The binder covers a surface built mostly from one edge strand of the target and the helix beside it, with the neighbouring loops and a second, smaller patch further along the chain. The target is an SDR-family protein from Alphaproteobacteria, and the sequence used may be only one domain of it. Proteins of this family are typically enzymes that use a nicotinamide cofactor. No binding was measured: the structures and the effects of every swap described here were computed by a structure prediction model.

Target sequence: MSNHWFLTGASSGIGRHLAELILAAGDDLTATARKPESLDDLAAKYPSQLRVEALDVTVKDDIAAVVARAQARRPVDILVNNAGGGVIGATEEMSDAEVEGQIALNLMAPIHITRAFVPAMRLRGSGRIIQISSASGQGSLPTSSLYHVAKWGLEASANASARSLNPSTCS

Starting binder, a minibinder of 84 residues: GIFTMPFVFANASPEEAALFIQASKNYFSEFLEEEFGMSEEEIEELFDEVLDEYEDAYEEAEEDGEGPFTVIGILRVENNVDDN

In silico complex, binder last:
Amino acid sequence: MSNHWFLTGASSGIGRHLAELILAAGDDLTATARKPESLDDLAAKYPSQLRVEALDVTVKDDIAAVVARAQARRPVDILVNNAGGGVIGATEEMSDAEVEGQIALNLMAPIHITRAFVPAMRLRGSGRIIQISSASGQGSLPTSSLYHVAKWGLEASANASARSLNPSTCS
Amino acid sequence: GIFTMPFVFANASPEEAALFIQASKNYFSEFLEEEFGMSEEEIEELFDEVLDEYEDAYEEAEEDGEGPFTVIGILRVENNVDDN
Repeated sequence: MSNHWFLTGASSGIGRHLAELILAAGDDLTATARKPESLDDLAAKYPSQLRVEALDVTVKDDIAAVVARAQARRPVDILVNNAGGGVIGATEEMSDAEVEGQIALNLMAPIHITRAFVPAMRLRGSGRIIQISSASGQGSLPTSSLYHVAKWGLEASANASARSLNPSTCS
Repeated sequence: GIFTMPFVFANASPEEAALFIQASKNYFSEFLEEEFGMSEEEIEELFDEVLDEYEDAYEEAEEDGEGPFTVIGILRVENNVDDN
């Protein structure tokens, strides 16, 4: 039986690559993007597997409707919280509005989306979630305090029996 | 410089994690080659290690009867070149 994935931020980056791999594997996908036309090429290639939803994940009231449509199509087996973005730079260089926007996008939006899925997943007794910090990339960790806040917030929304993976190399 | 990729898997199967890890490798390979001097083989080994560690943790959690199972991880690459 194929899975149904719900993936935020599917138009670019890791999300775009993941969308392509999901569809090539024969699974169904509900993909969100702020600009849904950015996925027209994939929608044309996989018209029976892919549904595209316009969603700004920071607009809380829109999340419930998008999630309801995805669940009505077919119960979502796997949620991937990938939507995000960052301002690369020191936190002290950001305005209060920029900081608040980063928290809304990288912390609150994944929490709201996850909460929208939990009742259905609990009712079915199944469901899987992958969450990524949006601050992946090159940079100083001390100046990237916002993605650390987002990571801890995502941890609080998931099971606390967590394990750390820390593969690294020095080149 | 330092590259990091923080992630969380909650109850994901090893197969689902593998798709995500592959997507991440596909996206970051050129950057890691250009900015961190990593060979294609080094990049493949790095991301394979992430998956192997996840598979081991997942198997241990299943054997212990734990669920739901959550992994918090940070893939980290450091070079000693500061562009000077």

In the starting model, the binder's first strand lay along the target strand that runs from Arg128 to Ala135. Pro6, Val8 and Ala10 of the binder formed backbone hydrogen bonds with the target's Ser133, Gln131 and Ile129. Binder helix 1 covered the target helix around Ile14 to Leu21: Phe20 sat on Ile14, Ile130 and Ile132, Tyr27 on Gly13, Ile14 and His17, and Leu19 on Trp5. Binder Glu16 formed a salt bridge with target Arg128. Helix 2 and strand 2 of the binder reached the second patch, around target Arg163, Leu165 and Pro167.

Round 1 combined four swaps: methionine in place of Leu19, tyrosine in place of Glu35, phenylalanine in place of Glu53 and glutamine in place of Thr70. Predicted binding strength for this variant seemed far lower than for the starting design, which was retained. Leu19 had rested on target Trp5, Glu53 of helix 2 on Leu165, and Thr70 of strand 2 on Ala162, with backbone pairing to Arg163. Glu35 had no lasting contact. The model gave no trustworthy placement for the variant, so its new contacts could not be read and the fall could not be assigned to one swap.

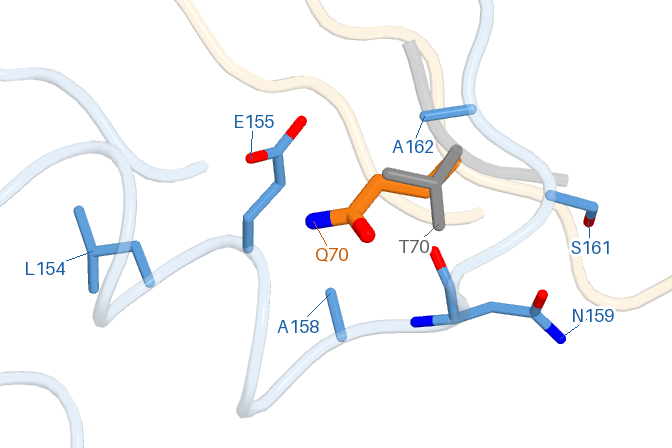
Glutamine in place of binder Thr70, with the old side chain gray, the new one orange and target residues including Glu155, Asn159 and Ala162 blue; the variant is laid onto the earlier pose. Only one of the repeated predictions is pictured each time, with dashes for its possible hydrogen bonds; the discussion ignores those that don't recur across predictions.

Round 2 put serine in place of Phe20 and arginine in place of Ile72. The pair probably impaired binding badly, according to the model, and neither swap was kept. Phe20, on helix 1, had filled the space against target Ile14, Ile130 and Ile132, while Ile72 on strand 2 had paired through its backbone with Arg163 and Leu165. Again no reliable pose emerged. Serine is small and polar, so it may have suited that greasy pocket poorly, but the arginine was not tested apart from it.

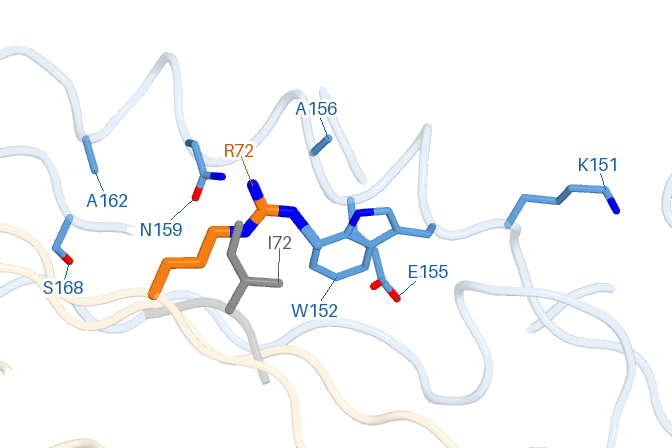
Arginine in place of binder Ile72, near target Lys151, Glu155, Asn159 and Ala162.

Round 3 brought alanine in place of Val8, methionine in place of Gln22, methionine in place of Phe36 and threonine in place of Ile72. Should the binder carry all four, its affinity for the target was predicted to fall, and the starting design stood. Val8 lost its backbone bond with target Gln131, leaving alanine with only a glancing contact. Residue 72 gave up its pairing with Arg163 and Leu165 and leaned on Glu155 instead. Methionine at 22 still covered Leu21, and residue 36 lost a slight touch on Ser171. The weakened strand pairing may have contributed.

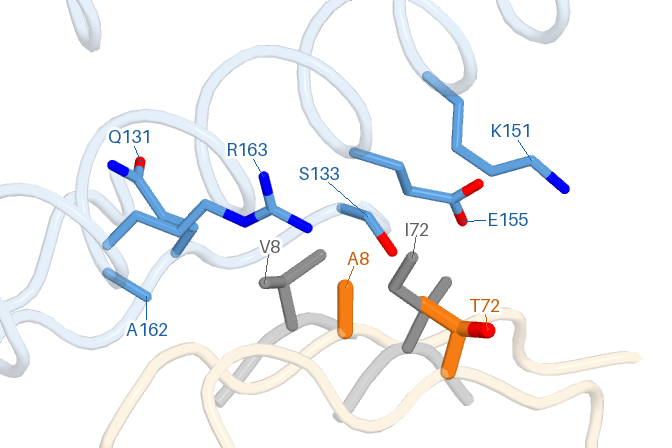
Alanine in place of binder Val8 and threonine in place of binder Ile72, with target Gln131, Ser133, Glu155 and Arg163.

Round 4 tested arginine in place of Pro6, glutamate in place of Ala10, threonine in place of Ala12 and valine in place of Glu49. The combination was likely a poorer binder than the best design so far, by the model's estimate, and was dropped. Arg6 kept the backbone bond with target Ser133 and added one with Ser134, though the packing on Ser133 went. Glu10 held the old contacts with Ile129, residue 12 changed little, and Val8 gained contact with Tyr147. On helix 2, residue 49 let go of Pro167. These contacts do not readily account for the loss; the added bulk and charge at positions 6 and 10 may have carried a cost.

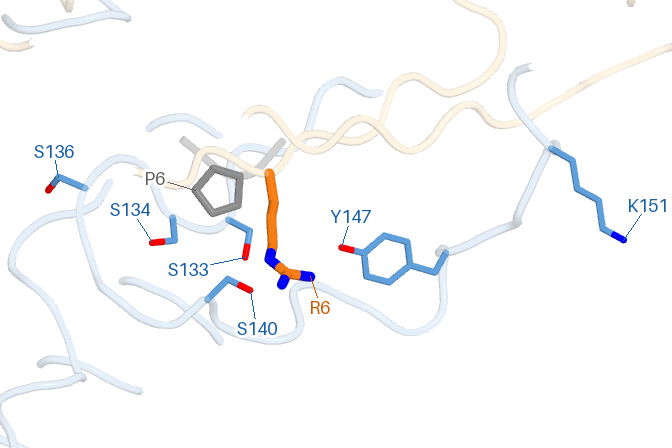
Arginine in place of binder Pro6, with target Ser133, Ser134, Tyr147 and Lys151.

Round 5 placed leucine in place of Phe20 and alanine in place of Pro68. Predicted binding strength seemed level with that of the best design so far, which remained the starting design. Leu20 still covered target Ile130 and Ile132, and exchanged Ile14 for Leu18. Ala68, in the loop before strand 2, lost the contact Pro68 had made with Asn159. The whole pose shifted, and the backbone bonds of Pro6 and Val8 disappeared. Leucine is also hydrophobic, which may help explain why the change at position 20 was tolerated.

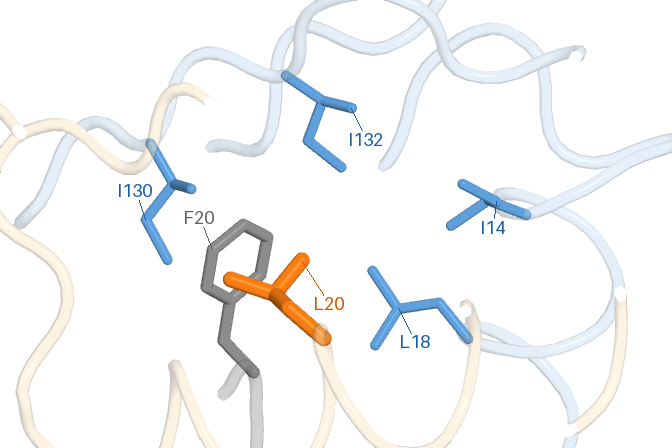
Leucine in place of binder Phe20, with target Ile14, Leu18, Ile130 and Ile132.

Round 6 joined isoleucine in place of Thr4, threonine in place of Ala10 and isoleucine in place of Leu19. Together they probably impaired binding severely, in the model's view, and none was adopted. Thr4, near the start of strand 1, had only brushed target Ser136 and Gly137; Ala10 had paired with Ile129, and Leu19 had rested on Trp5. The variant had no dependable pose, so the contacts cannot show which swap mattered.

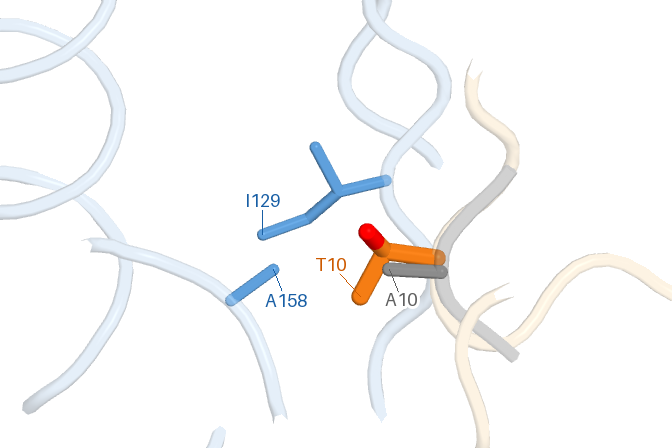
Threonine in place of binder Ala10, with target Ile129 and Ala158; the variant is laid onto the earlier pose.

Round 7 introduced aspartate in place of Asn26, Ile72 and Asn80. Should the binder carry all three, its affinity was predicted to hold steady, and the earlier design was retained. Asp26 still sat against target His17. Asp72 lost the strand pairing with Arg163 and Leu165 and merely skimmed Thr143, while residue 80 lost a faint touch on Ser171. The pose moved: Val8 met Tyr147, and Ala10 and Pro68 met Leu154, but Glu49 and Val50 left Pro167 and Tyr54 left Leu165. These gains and losses may have offset one another.

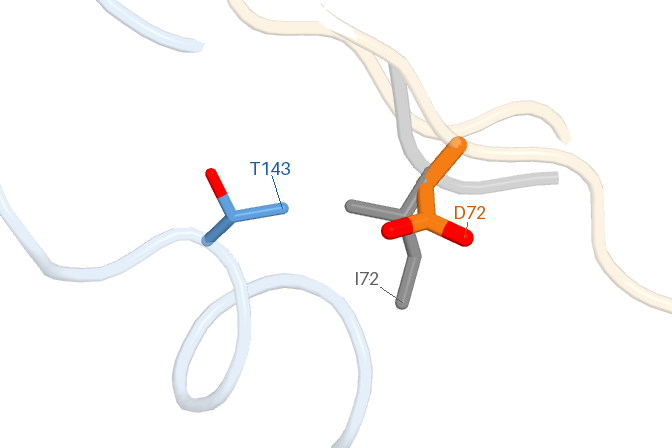
Aspartate in place of binder Ile72, beside target Thr143, with the old binder laid onto the new pose.

Round 8 used serine in place of Thr4, arginine in place of Glu49 and leucine in place of Glu78. The variant was likely a poorer binder than the best design so far, as modelled, and was set aside. Ser4 touched target Ala135 and Ser136 only lightly, much as Thr4 had touched its neighbours. Arg49 no longer met Pro167, and Leu78 lost the backbone bonds of strand 2 with Thr169 and Ser171. In the shifted pose Pro6 also lost its bond with Ser133. Reduced pairing on both binder strands is a plausible reason.

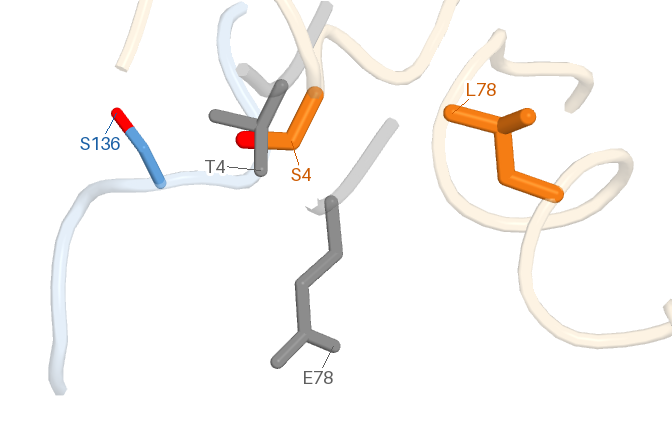
Serine in place of binder Thr4 and leucine in place of binder Glu78, with target Ser136; the old binder is laid onto the new pose.

Round 9 put threonine in place of both Pro6 and Ala10. Predicted binding strength seemed higher than for the starting design, and both swaps were carried forward. Thr6 kept the backbone bond with target Ser133, added another with Ser134, and formed a side-chain hydrogen bond to Ser134. Thr10 kept its backbone bond with Ile129 but lost the packing there. Nearby, Thr4 gained a backbone bond with Ser136. Threonine's hydroxyl can form a hydrogen bond that proline's side chain cannot, which may have helped at position 6.

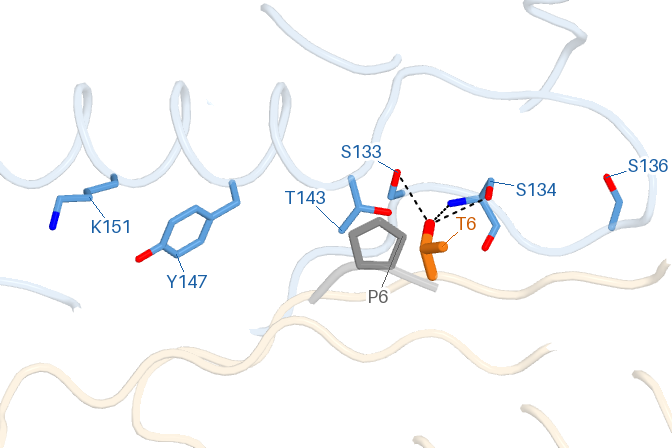
Threonine in place of binder Pro6, with target Ser133, Ser134, Ser136 and Tyr147.

Round 10 changed the loop before strand 2, with leucine in place of Glu66 and serine in place of Gly67. The two probably impaired binding greatly, the model suggested, and the round 9 design stayed in front. Neither original residue had made a lasting contact; the new ones only skimmed target Ser161 and Asn159. Thr4 lost its backbone bond with Ser136. That explains little of so large a drop, though replacing glycine, the most flexible residue, may have disturbed the loop.

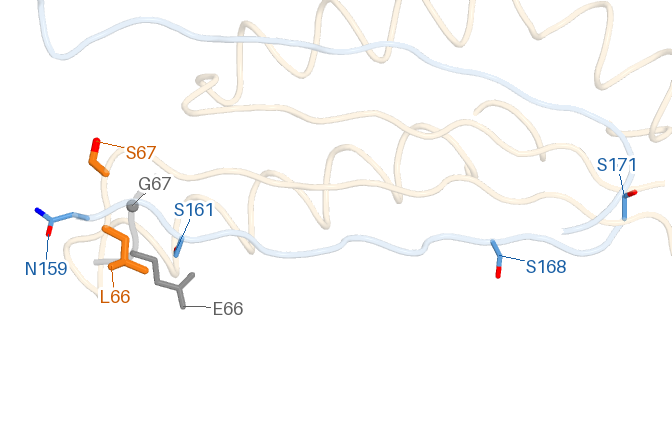
Leucine in place of binder Glu66 and serine in place of binder Gly67, near target Asn159, Ser161 and Ser171.

Round 11 combined valine in place of Ile2, aspartate in place of Phe3, isoleucine in place of Thr4 and aspartate in place of Glu16. Should the binder carry these four, its affinity was predicted to rise, and all were carried forward. Asp16 preserved the salt bridge with target Arg128 and the contact with Ile78, but no longer covered Trp5. On strand 1, residue 3 lost its packing on Ser136 and residue 4 its backbone bond there, while Val2 made no steady contact. Asn11 gained a side-chain hydrogen bond to the backbone of Gly127. The shorter acid still offered Arg128 an opposite charge, which may be why it was tolerated.

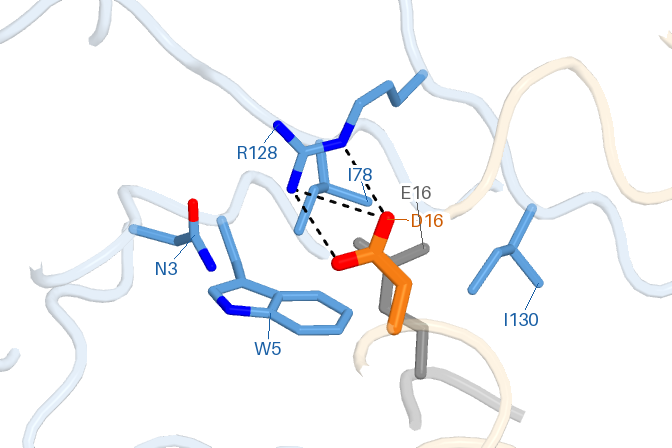
Aspartate in place of binder Glu16, with target Trp5, Ile78 and Arg128.

Round 12 tried aspartate in place of Gly1, valine in place of Met5 and alanine in place of Gly67. The result was likely a much poorer binder than the best design so far, on the model's reckoning, and it was discarded. Met5 had lightly touched target Ile14, Ser134 and Ala135; Val5 exchanged Ala135 for Ile132. Residue 1 stayed free of the target, and Ala67 just reached Ala160. Binder Asp64 and Glu66 even gained salt bridges with Arg163. The contacts do not explain the drop.

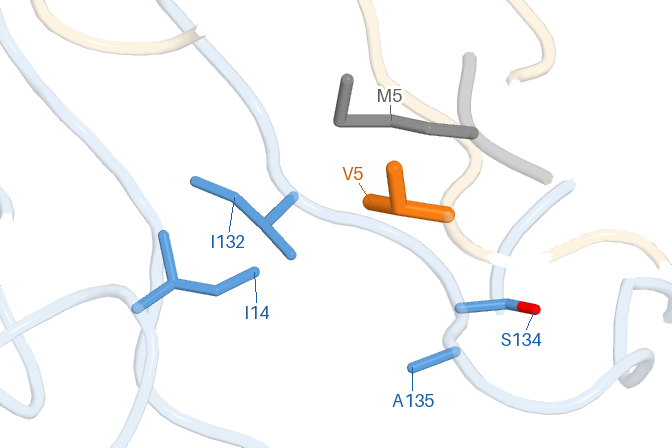
Valine in place of binder Met5, with target Ile14, Ile132, Ser134 and Ala135.

Round 13 set histidine in place of Ile4, tyrosine in place of Ala12, isoleucine in place of Phe20 and tyrosine in place of Ala23. Predicted binding strength seemed far lower than for the round 11 design, which was kept. Ala23 had fitted against target His17 and Leu18, and Phe20 against Ile14, Ile130 and Ile132; residues 4 and 12 had made only light contacts. No credible pose was found. Tyrosine is much larger than alanine, so crowding at position 23 or 12 is possible, but unproven.

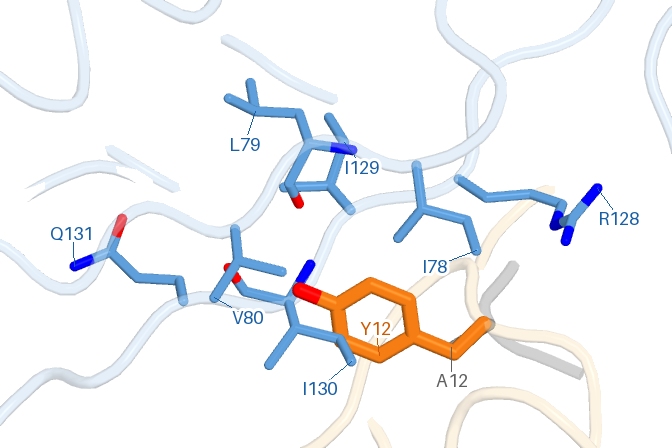
Tyrosine in place of binder Ala12, near target Ile78, Arg128, Ile129 and Ile130; the variant is laid onto the earlier pose.

Round 14 paired aspartate in place of Ile72 with proline in place of Asn79. This probably impaired binding heavily, the model indicated, and neither swap was kept. By now Ile72 only grazed target Tyr147, Lys151 and Glu155, and Asp72 retained just the touch on Tyr147. Residue 79 lay clear of the target throughout, and Asp16 gained packing on Arg128. Such small changes do not explain the size of the fall.

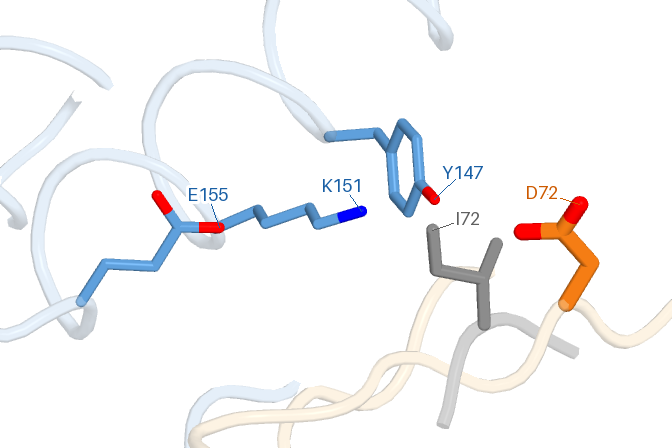
Aspartate in place of binder Ile72, with target Tyr147, Lys151 and Glu155.

Round 15 made three swaps: threonine in place of Pro68, asparagine in place of Asp82 and alanine in place of Asp83. Should the binder carry them, its affinity was predicted to rise, and all three were carried forward. Thr68 lost the contact Pro68 had made with target Ala162, and the two residues near the chain end touched nothing before or after. Thr6 gained a further backbone hydrogen bond to Ser134. Why swaps so far from that bond should help is not clear from the contacts.

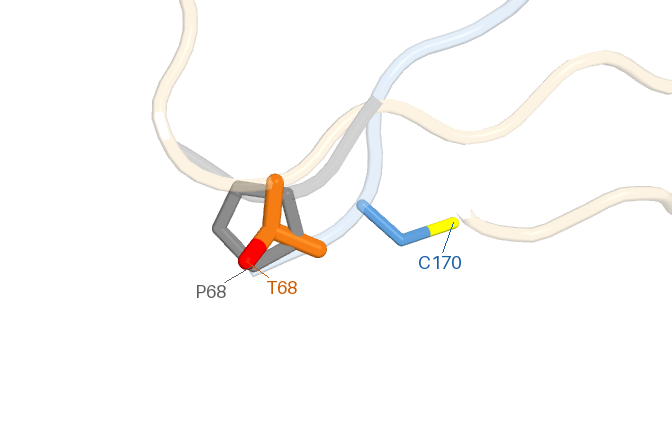
Threonine in place of binder Pro68, near target Cys170, with the old binder laid onto the new pose.

Round 16 joined isoleucine in place of Val2, alanine in place of Thr10, glutamine in place of Tyr27 and serine in place of Asn79. The variant was likely a far poorer binder than the best design so far, by prediction, and was rejected. Gln27 still met target Gly13, Ile14 and His17 and even gained a hydrogen bond to His17. Ala10 kept its backbone bond with Ile129, residue 2 remained free, and Ser79 brushed Ser171. Glutamine lacks tyrosine's aromatic ring, which may have mattered, but the contacts alone do not show it.

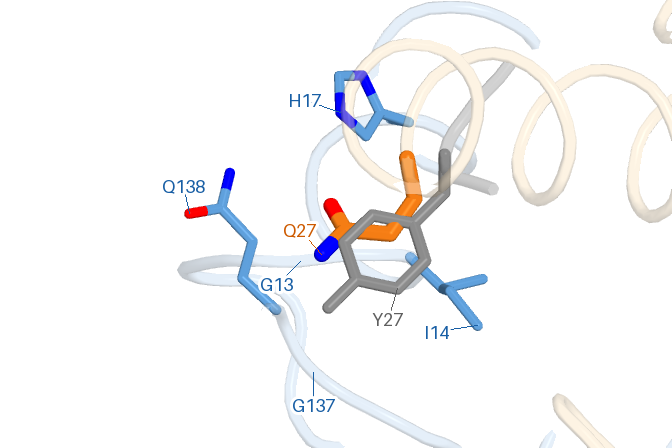
Glutamine in place of binder Tyr27, with target Gly13, Ile14, His17 and Gln138.

Round 17 put valine in place of Met5 and aspartate in place of Ile72. Predicted binding strength seemed far lower than for the round 15 design, which was retained. Met5 had lightly touched target Ile14, Ser134 and Ala135, and Ile72 had grazed Leu165. No trustworthy pose was returned, so the contacts cannot divide the blame between the two.

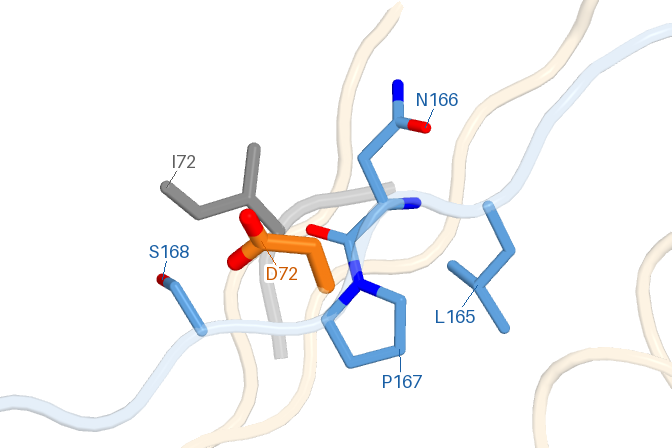
Aspartate in place of binder Ile72, near target Leu165, Asn166, Pro167 and Ser168; the variant is laid onto the earlier pose.

The best design overall was therefore the one from round 15, predicted to bind far better than the starting design. It carried the swaps of rounds 9, 11 and 15.

Final binder sequence: GVDIMTFVFTNASPEDAALFIQASKNYFSEFLEEEFGMSEEEIEELFDEVLDEYEDAYEEAEEDGEGTFTVIGILRVENNVNAN

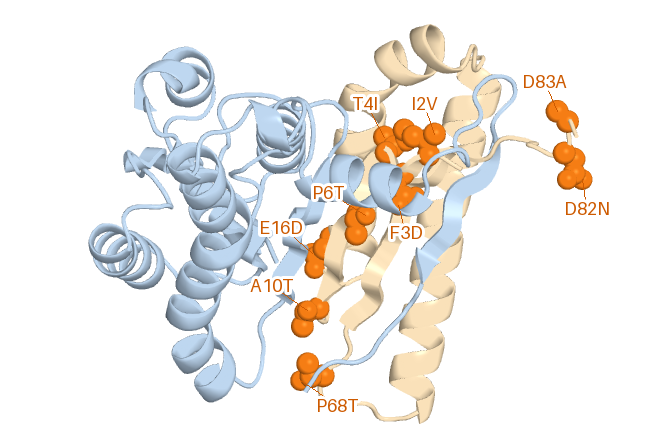
The whole final complex, with the target pale blue, the binder pale orange and the side chains that differ from the start shown as orange spheres.

In its confident modelled interface, strand 1 and helix 1 carried most of the contacts. Ile4, Thr6, Val8 and Thr10 of the binder paired through their backbones with target Ser136, Ser133 and Ser134, Gln131, and Ile129.

For this target, the predictions favor a binder strand that pairs along the edge from Ile129 to Ser136. Position 6 seems to want a small polar residue: threonine added a hydrogen bond to Ser134, whereas arginine there came with a loss. Threonine at 10 appeared in both a gain and a steep fall, so its own value is uncertain. Position 16 calls for an acid to face Arg128, and aspartate served.

Helix 1 should offer hydrophobic side chains to the target's Trp5, Ile14, Ile130 and Ile132. Leucine is the safer choice at 19, since methionine and isoleucine both came in groups that fell far. At 20, phenylalanine was kept and leucine held level, while serine and isoleucine belonged to failing groups. The predictions also favor keeping small alanine at 23 and aromatic tyrosine at 27, though each was tested only in company.

Away from the main contacts, Gly67 and Met5 are best left alone, as every group that changed either fell far. Aspartate at 72 ranged from harmless to part of a severe loss, so isoleucine is the cautious choice. None of these groups isolates a single swap, and contacts alone often failed to foretell the outcome.